Engineer: The target is a putative polyhydroxyalkanoic acid system protein from Fervidobacterium, possibly one domain of it: MVITKEYSHSFDRKKIFTIMEREMEPYIKKYGVKLFRTDEYSYSAKVGFFGSGKVRVLEDKIVITIDSPFLNSSNKAKVESEMDKYVQKLFQQVLED

The starting design is a 91-residue minibinder: SKFEKKKKKTIKKIVKALDKGASKEEIGFLLMTFAMENRKNFKSVDDIKSILRKVAKLVKDKGEALKKIDALQKILDEMGDSVLPAIDFFN

Predicted starting complex, target first:
């Protein structure tokens, strides 16, 4: 299953991207994420058996995609809630910087 | 124990799938599904790797099946114990 979510913002995308790189490190370690820079403001990710993801920081939104064989109708809401929490924390850090 | 019976059954299922030519992705899915369903019985990545070692002893095809098992072991080595939080993310 593939989940794509967009998160509107009015921040400087360079500032968002810089803070995002800094704040991702604990989650990379926790989940064993492999990151690949794909553009000036984009990453792709792989997490062993569990699938892949992409994040794109645009001028007016962040676009996050997760693709995993373990995503289903039973856990979709939980996974979307975790995505929302991470972006919420990111935006809070951008405001506080 | 009930867990050990389920583990033996899963090992046999994986061996049968490998002997029928299942892909490493299919085997990885079966293995991770078992770990997810029985999460509390897995304390480290080594608990998962031990299942693959037992599978390796039982497969008839010591060529292609072992290559698939080795590839899965490498993924587990790269993830380490992070495989457990990754399971929890989806559970």
């Amino acid at each position: 299953m593939v989940i794509t979510k967009e998160y509107s913002h009015s921040f400087d995308r360079k500032k968002i991207f810089t803070i995002m790189e800094r704040e991702m490190e604990p989650y990379i370690k926790k989940y064993g994420v492999k990151l690949f820079r794909t553009d000036e403001y984009s990453y792709s990710a792989k997490v062993g058996f569990f699938g892949s993801g992409k994040v794109r920081v645009l001028e007016d939104k962040i676009v996050i995609t997760i693709d995993s064989p373990f995503l289903n109708s039973s856990n979709k809401a939980k996974v979307e809630s975790e995505m929302d929490k991470y972006v919420q924390k990111l935006f809070q850090q951008v405001l506080e910087d | 124990s009930k867990f050990e019976k389920k583990k033996k059954k899963t090992i046999k299922k994986i061996v049968k799938a490998l002997d029928k030519g299942a892909s490493k992705e299919e085997i990885g899915f079966l293995l991770m599904t078992f770990a997810m369903e029985n999460r509390k019985n897995f304390k480290s990545v080594d608990d998962i790797k031990s299942i693959l070692r037992k599978v390796a002893k039982l497969v008839k095809d010591k060529g292609e099946a072992l290559k698939k098992i080795d590839a899965l072991q490498k993924i587990l080595d790269e993830m380490g114990d992070s495989v457990l939080p990754a399971i929890d993310f989806f559970n």

Where do they meet?

Analyst: Binder helices 2, 4 and 5 surround target F49, F50 and F70, with target Y31 and several lysines nearby. The structures, and every judgment of stronger, weaker or unchanged binding, are computed rather than measured.

Engineer: Where does I75L/F89W/F90D stand relative to the starting design?

Analyst: Far behind in predicted binding, with no reliable placement on the target. Binder F90 originally sits against target F50, S68, F70 and L71, a greasy setting that probably suits aspartate poorly, though the other replacements may contribute. The start remains the working design.

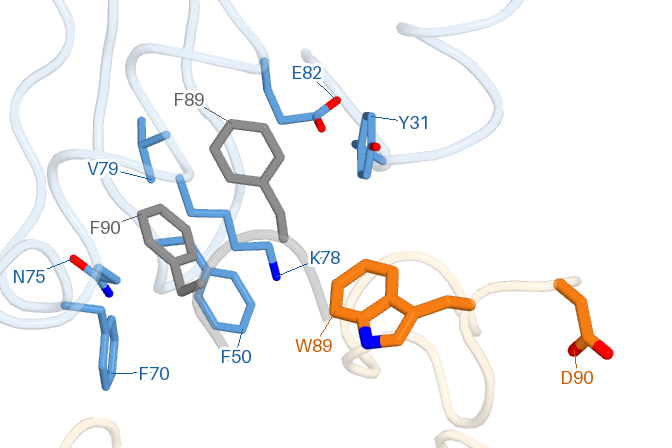
F89W and F90D overlaid on the earlier pose near target Y31, F50 and F70, with old side chains gray, new ones orange and target residues blue. Throughout, dashed lines are the polar contacts of just the one model drawn; the text counts only contacts that most of the models share.

Engineer: Is binding gained or reduced with F29Y/F90L?

Analyst: Neither; it's predicted to be about unchanged, so the working design stays. Binder Y29 keeps a ring against target P69 and F70. Binder L90 loses target S68 and L71 but retains F50 and F70, suggesting a smaller hydrophobic residue can serve.

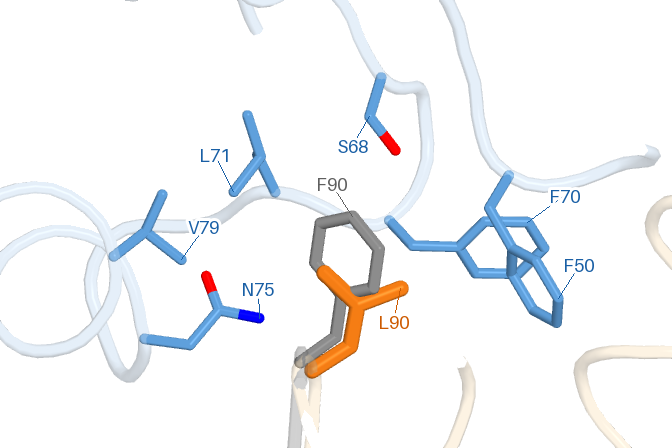
F90L among target F50, S68, F70 and L71.

Engineer: Would you expect P85E/F89Q/F90I to help engage the target?

Analyst: No, I'd expect it to hinder engagement greatly. Binder E85 gains a salt bridge to target K30, but Q89 gives up the packing against target Y31, V79 and E82, and I90 reaches only target F50. The lost packing probably outweighs the new charge pair.

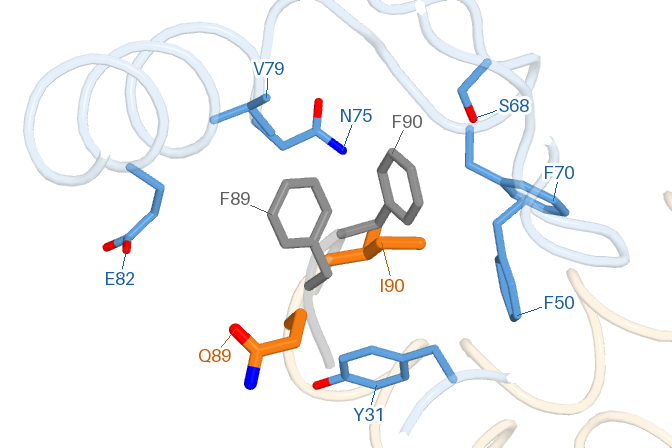
F90I and F89Q near target Y31, F50, F70 and V79.

Engineer: Does V83T/A86V impair binding?

Analyst: Yes, predicted binding is severely impaired, and no convincing complex emerges. Both original residues touch target F50. Threonine may put an unsatisfied hydroxyl beside that ring, but this candidate cannot separate the two replacements.

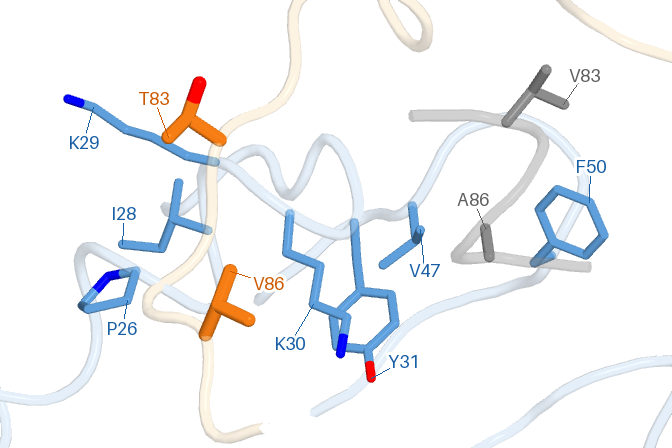
A86V and V83T overlaid on the earlier pose near target Y31, V47 and F50.

Engineer: Does I27V/L72I/I75T favour binding or disfavour it?

Analyst: Neither, the prediction suggests, and it isn't adopted. Binder position 27 has no lasting target contact either way. Binder I72 still meets target F49, and T75 still meets G48 and F49, so this stretch seems to tolerate modest changes.

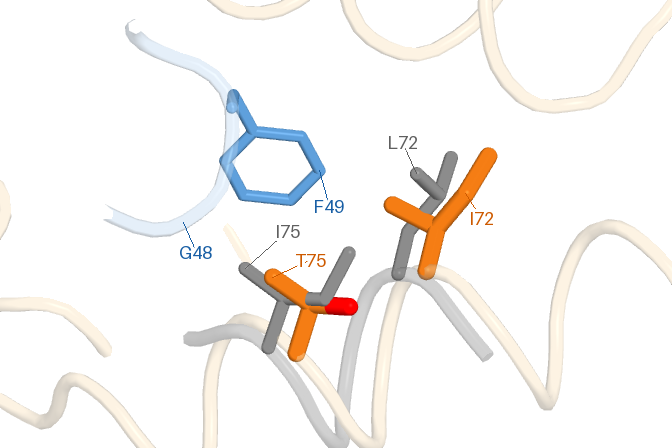
I75T and L72I beside target G48 and F49.

Engineer: Is V83L/P85G/I87V likely to harm binding?

Analyst: Yes, it's predicted to be harmful. Binder positions 83 and 87 keep touching target F50, but G85 hardly reaches target K30 and Y31, where proline rests. Binder S82 also loses its hold on those two. Glycine may both remove packing and loosen helix 5.

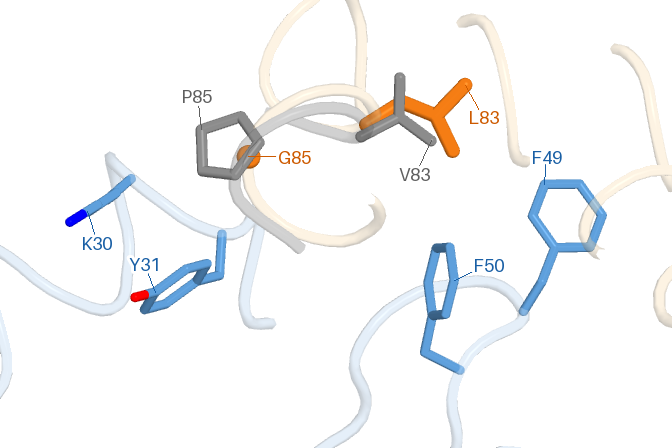
P85G and V83L near target K30, Y31, F49 and F50.

Engineer: Where does L72W/E78K stand against the working design?

Analyst: Far behind, as modelled. Lysine at binder position 78 loses the salt bridge to target K34, as like charges would. Binder W72 still touches target F49, but binder I75 comes away from G48 and F49, perhaps crowded out by the larger ring.

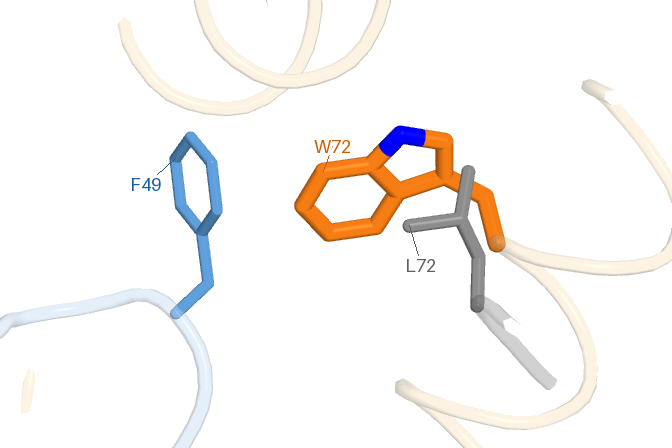
L72W beside target F49.

Engineer: Is binding gained or reduced with G28L/M36S/S82W?

Analyst: Greatly reduced, in the prediction. Binder L28 gains packing against target F49, but S36 no longer reaches target F70. Binder W82 lies against target Y27 and Y31, sacrificing serine's hydrogen bonds to the backbone of target K29 and K30. Other contacts around target G48, F49 and F50 disappear, so the added bulk may shift the fit.

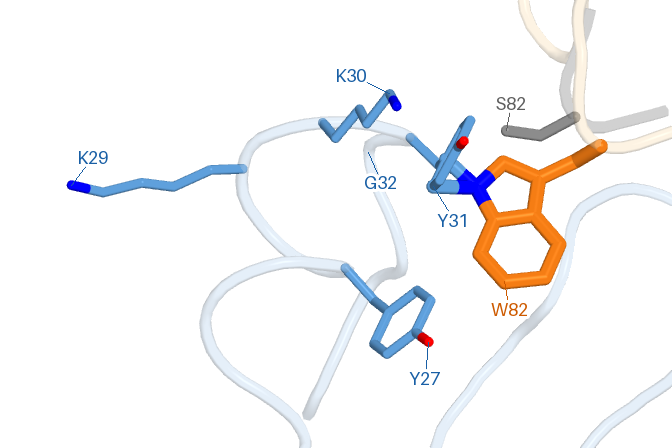
S82W near target Y27, K29, K30 and Y31.

Engineer: Would you expect E78V/A86Q/F90L to help?

Analyst: No, it's expected to hinder binding badly, with no dependable docking. Valine cannot keep the salt bridge to target K34, and glutamine brings a long polar group where alanine meets target F50. Since an earlier candidate tolerates F90L, those two are likelier causes.

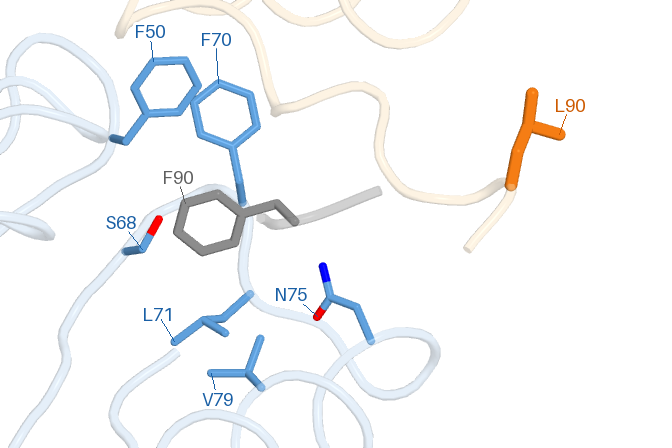
F90L overlaid on the earlier pose near target F50, F70 and L71.

Engineer: Does L72Y/D88W/F90T impair binding?

Analyst: Yes, heavily by prediction, leaving the binder's position uncertain. Threonine probably cannot fill the space of binder F90 between target F50 and F70. Larger rings might also disturb binder position 72 at target F49, or position 88's backbone bond to target K78.

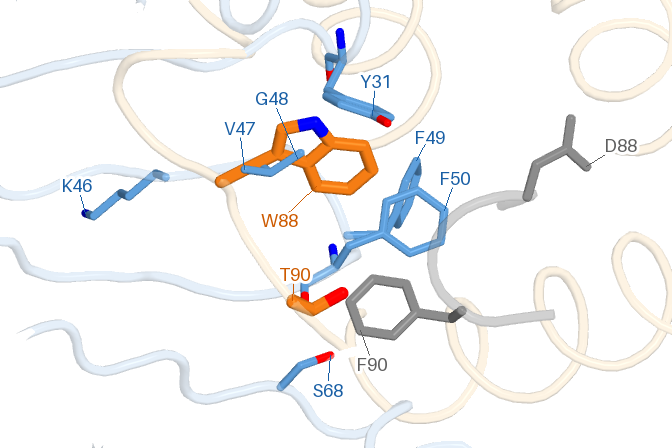
F90T and D88W overlaid on the earlier pose, with target Y31, V47, F49 and F50.

Engineer: Does L76E/F89Y favour binding or disfavour it?

Analyst: It strongly disfavours predicted binding, and there is no trustworthy arrangement to inspect. Binder L76 normally covers target F49, where burying a charge would probably be costly. Tyrosine also adds a hydroxyl to the ring lying against target Y31, V79 and E82.

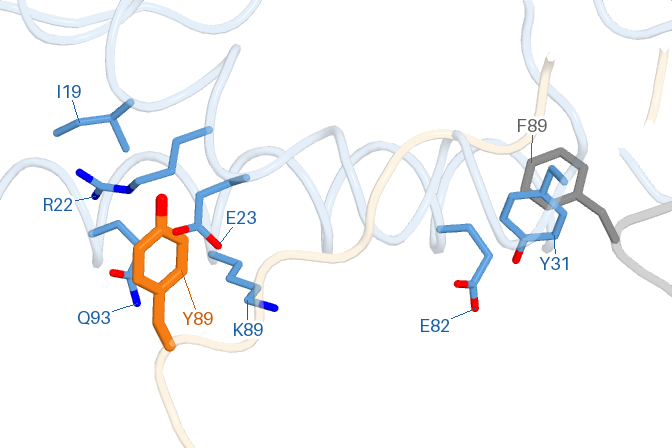
F89Y overlaid on the earlier pose, with target residues including Y31 and E82.

Engineer: Is G28A/F29Y/A86V likely to be harmful?

Analyst: No, it's predicted to be beneficial, and becomes the working design. Binder A28 rests on target F49, which glycine only grazes, and Y29 keeps target P69 and F70. Binder V86 extends alanine's contact with target F50 to Y31 and V47. Small nonpolar additions plausibly fill gaps, though none is isolated. This also casts suspicion on threonine in V83T/A86V.

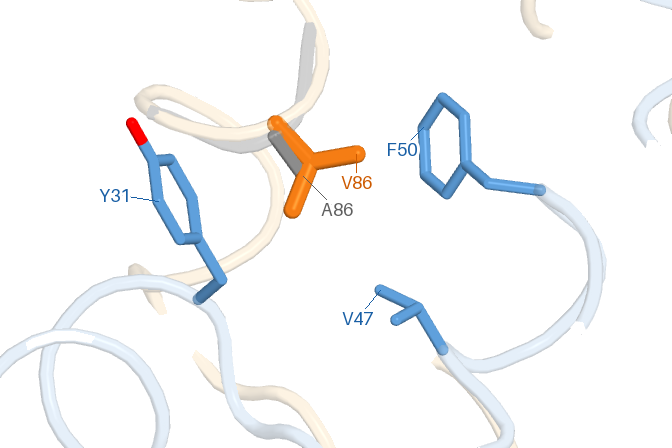
A86V among target Y31, V47 and F50.

Engineer: Where does M32G/N41D stand relative to this working design?

Analyst: About level in predicted binding, so it isn't kept. Binder G32 loses most of methionine's contact with target F49, F50 and F70, while position 41 makes no steady contact either way. Binder F90 loses target F50, but binder L31 and M79 pick up target F49 and V47, respectively, which may compensate.

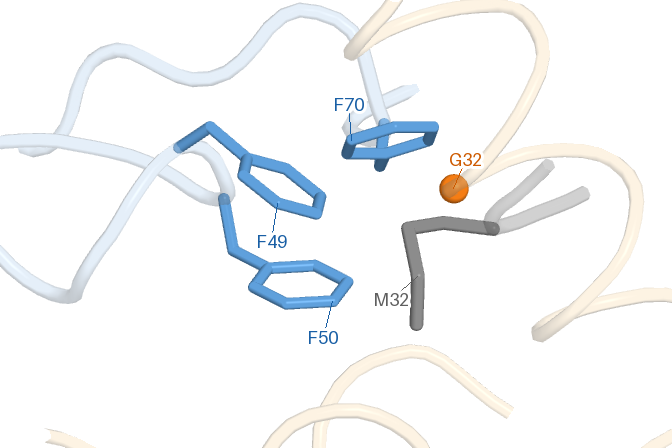
M32G near target F49, F50 and F70.

Engineer: Is binding gained or reduced with S82N/P85E/F90D?

Analyst: Sharply reduced, as computed. Binder N82 keeps the bond to the target K30 backbone, and E85 pairs with that lysine's charge. But D90 touches only target N75, abandoning F50, S68, F70 and L71. Again, polar contacts seem a poor exchange for hydrophobic packing.

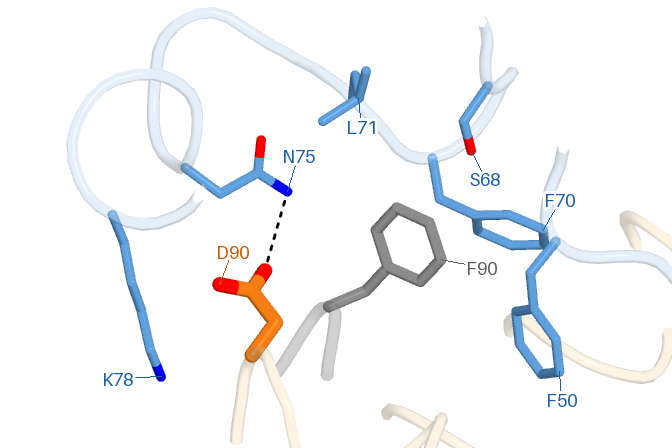
F90D near target F50, F70, L71 and N75.

Engineer: Would you expect M32W/V86S/F90L to help engagement?

Analyst: No, I'd expect a major hindrance; the model finds no credible bound arrangement. Tryptophan may crowd methionine's place among target F49, F50 and F70, while serine would weaken valine's packing against target Y31, V47 and F50.

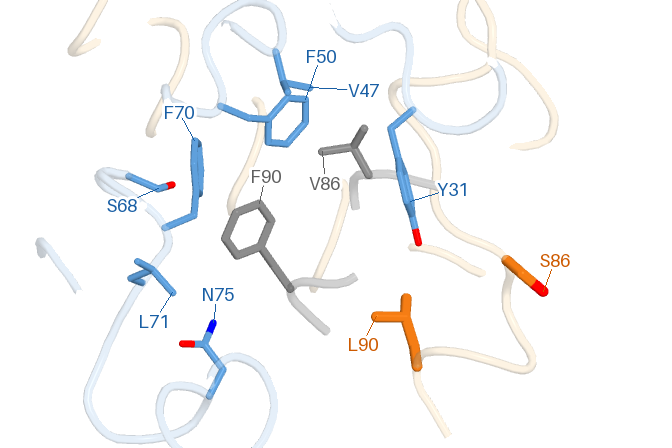
F90L and V86S overlaid on the earlier pose near target Y31, V47, F50 and F70.

Engineer: Does M79L/D88N/F89Y impair binding?

Analyst: Yes, modelled binding falls steeply. Binder L79 adds target V47, but N88 loses the backbone bond to target K78. Binder Y89 hydrogen-bonds to target E82 and leaves V79, while neighbouring F90 loses target S68, L71 and N75. The end of helix 5 may be pulled out of place.

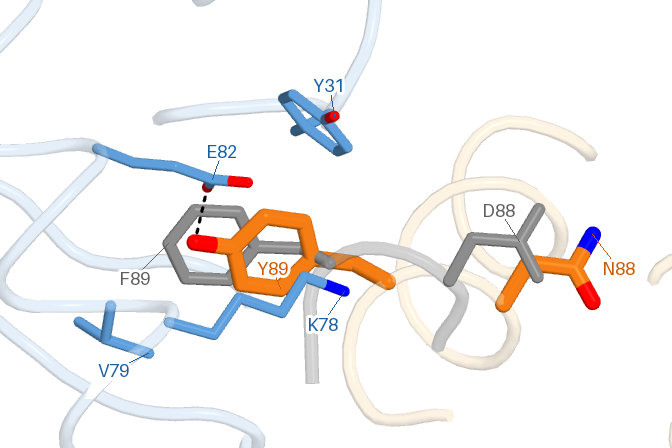
F89Y and D88N near target Y31, K78, V79 and E82.

Engineer: Does M32G/P85D favour binding or disfavour it?

Analyst: It favours predicted binding, and both replacements join the working design. Binder G32 gives up methionine's packing and only brushes target F70, while D85 lies against target K30 and Y31, as proline does. These contacts don't explain the gain. The level result for M32G/N41D points toward D85, whose charge may suit the nearby lysine, although no salt bridge appears.

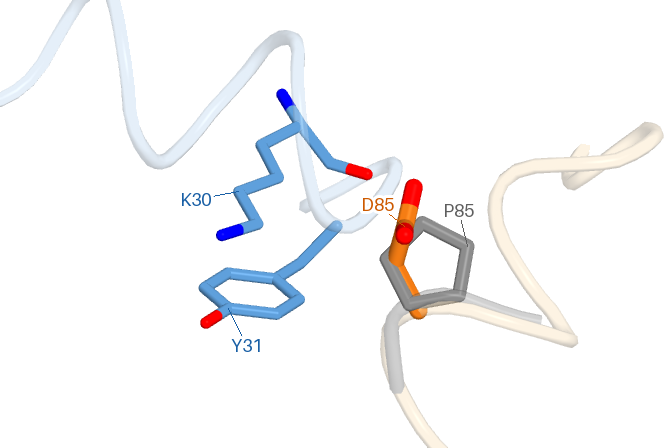
P85D beside target K30 and Y31.

Engineer: Is Y29F/M79L likely to harm binding?

Analyst: No, it's predicted to be roughly neutral, and isn't carried forward. Either ring at binder position 29 meets target P69 and F70. Binder L79 keeps target G48 and F50 and adds target G32, so leucine seems an adequate stand-in for methionine.

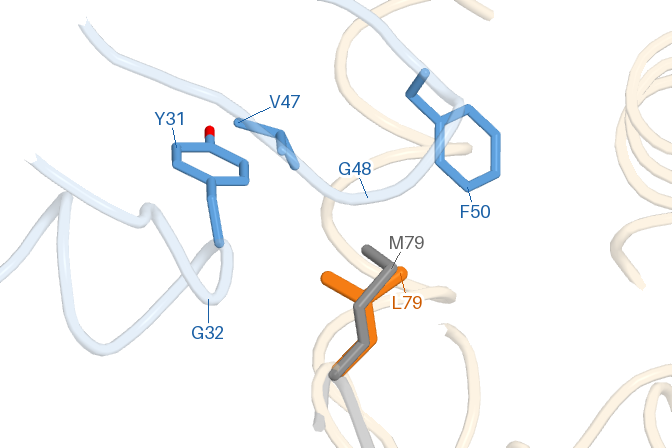
M79L near target G32, V47, G48 and F50.

Engineer: Which design is best overall?

Analyst: The one carrying G28A/F29Y/M32G/P85D/A86V, predicted to bind far better than the start: SKFEKKKKKTIKKIVKALDKGASKEEIAYLLGTFAMENRKNFKSVDDIKSILRKVAKLVKDKGEALKKIDALQKILDEMGDSVLDVIDFFN

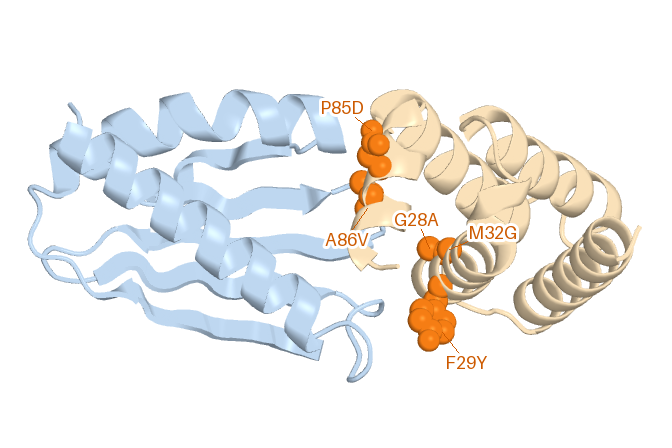
The whole final complex, with the target pale blue, the binder pale orange and side chains that differ from the start as orange spheres.

Engineer: What does this target want from a binder?

Analyst: The predictions favour a close nonpolar fit around its aromatic residues, although combined replacements make individual roles inferences. Binder A28, L72, I75 and L76 cover target F49, while binder M79, V83, V86 and I87 surround target F50. Binder M36 and either phenylalanine or tyrosine at 29 meet target F70. Phenylalanine is favoured at binder positions 89 and 90, with leucine tolerated at 90 in one setting.

Around that core, they favour binder E78 paired with target K34, a small hydrogen-bond donor at 82 for the target backbone, and aspartate at 85 alongside glycine at 32. The binder's final residues keep backbone bonds to target N75 and K78.

They argue against polar or charged side chains at binder positions 76, 83, 86, 89 and 90, and against bulky rings at 32, 72 and 82. A new salt bridge does not appear to repay lost hydrophobic packing.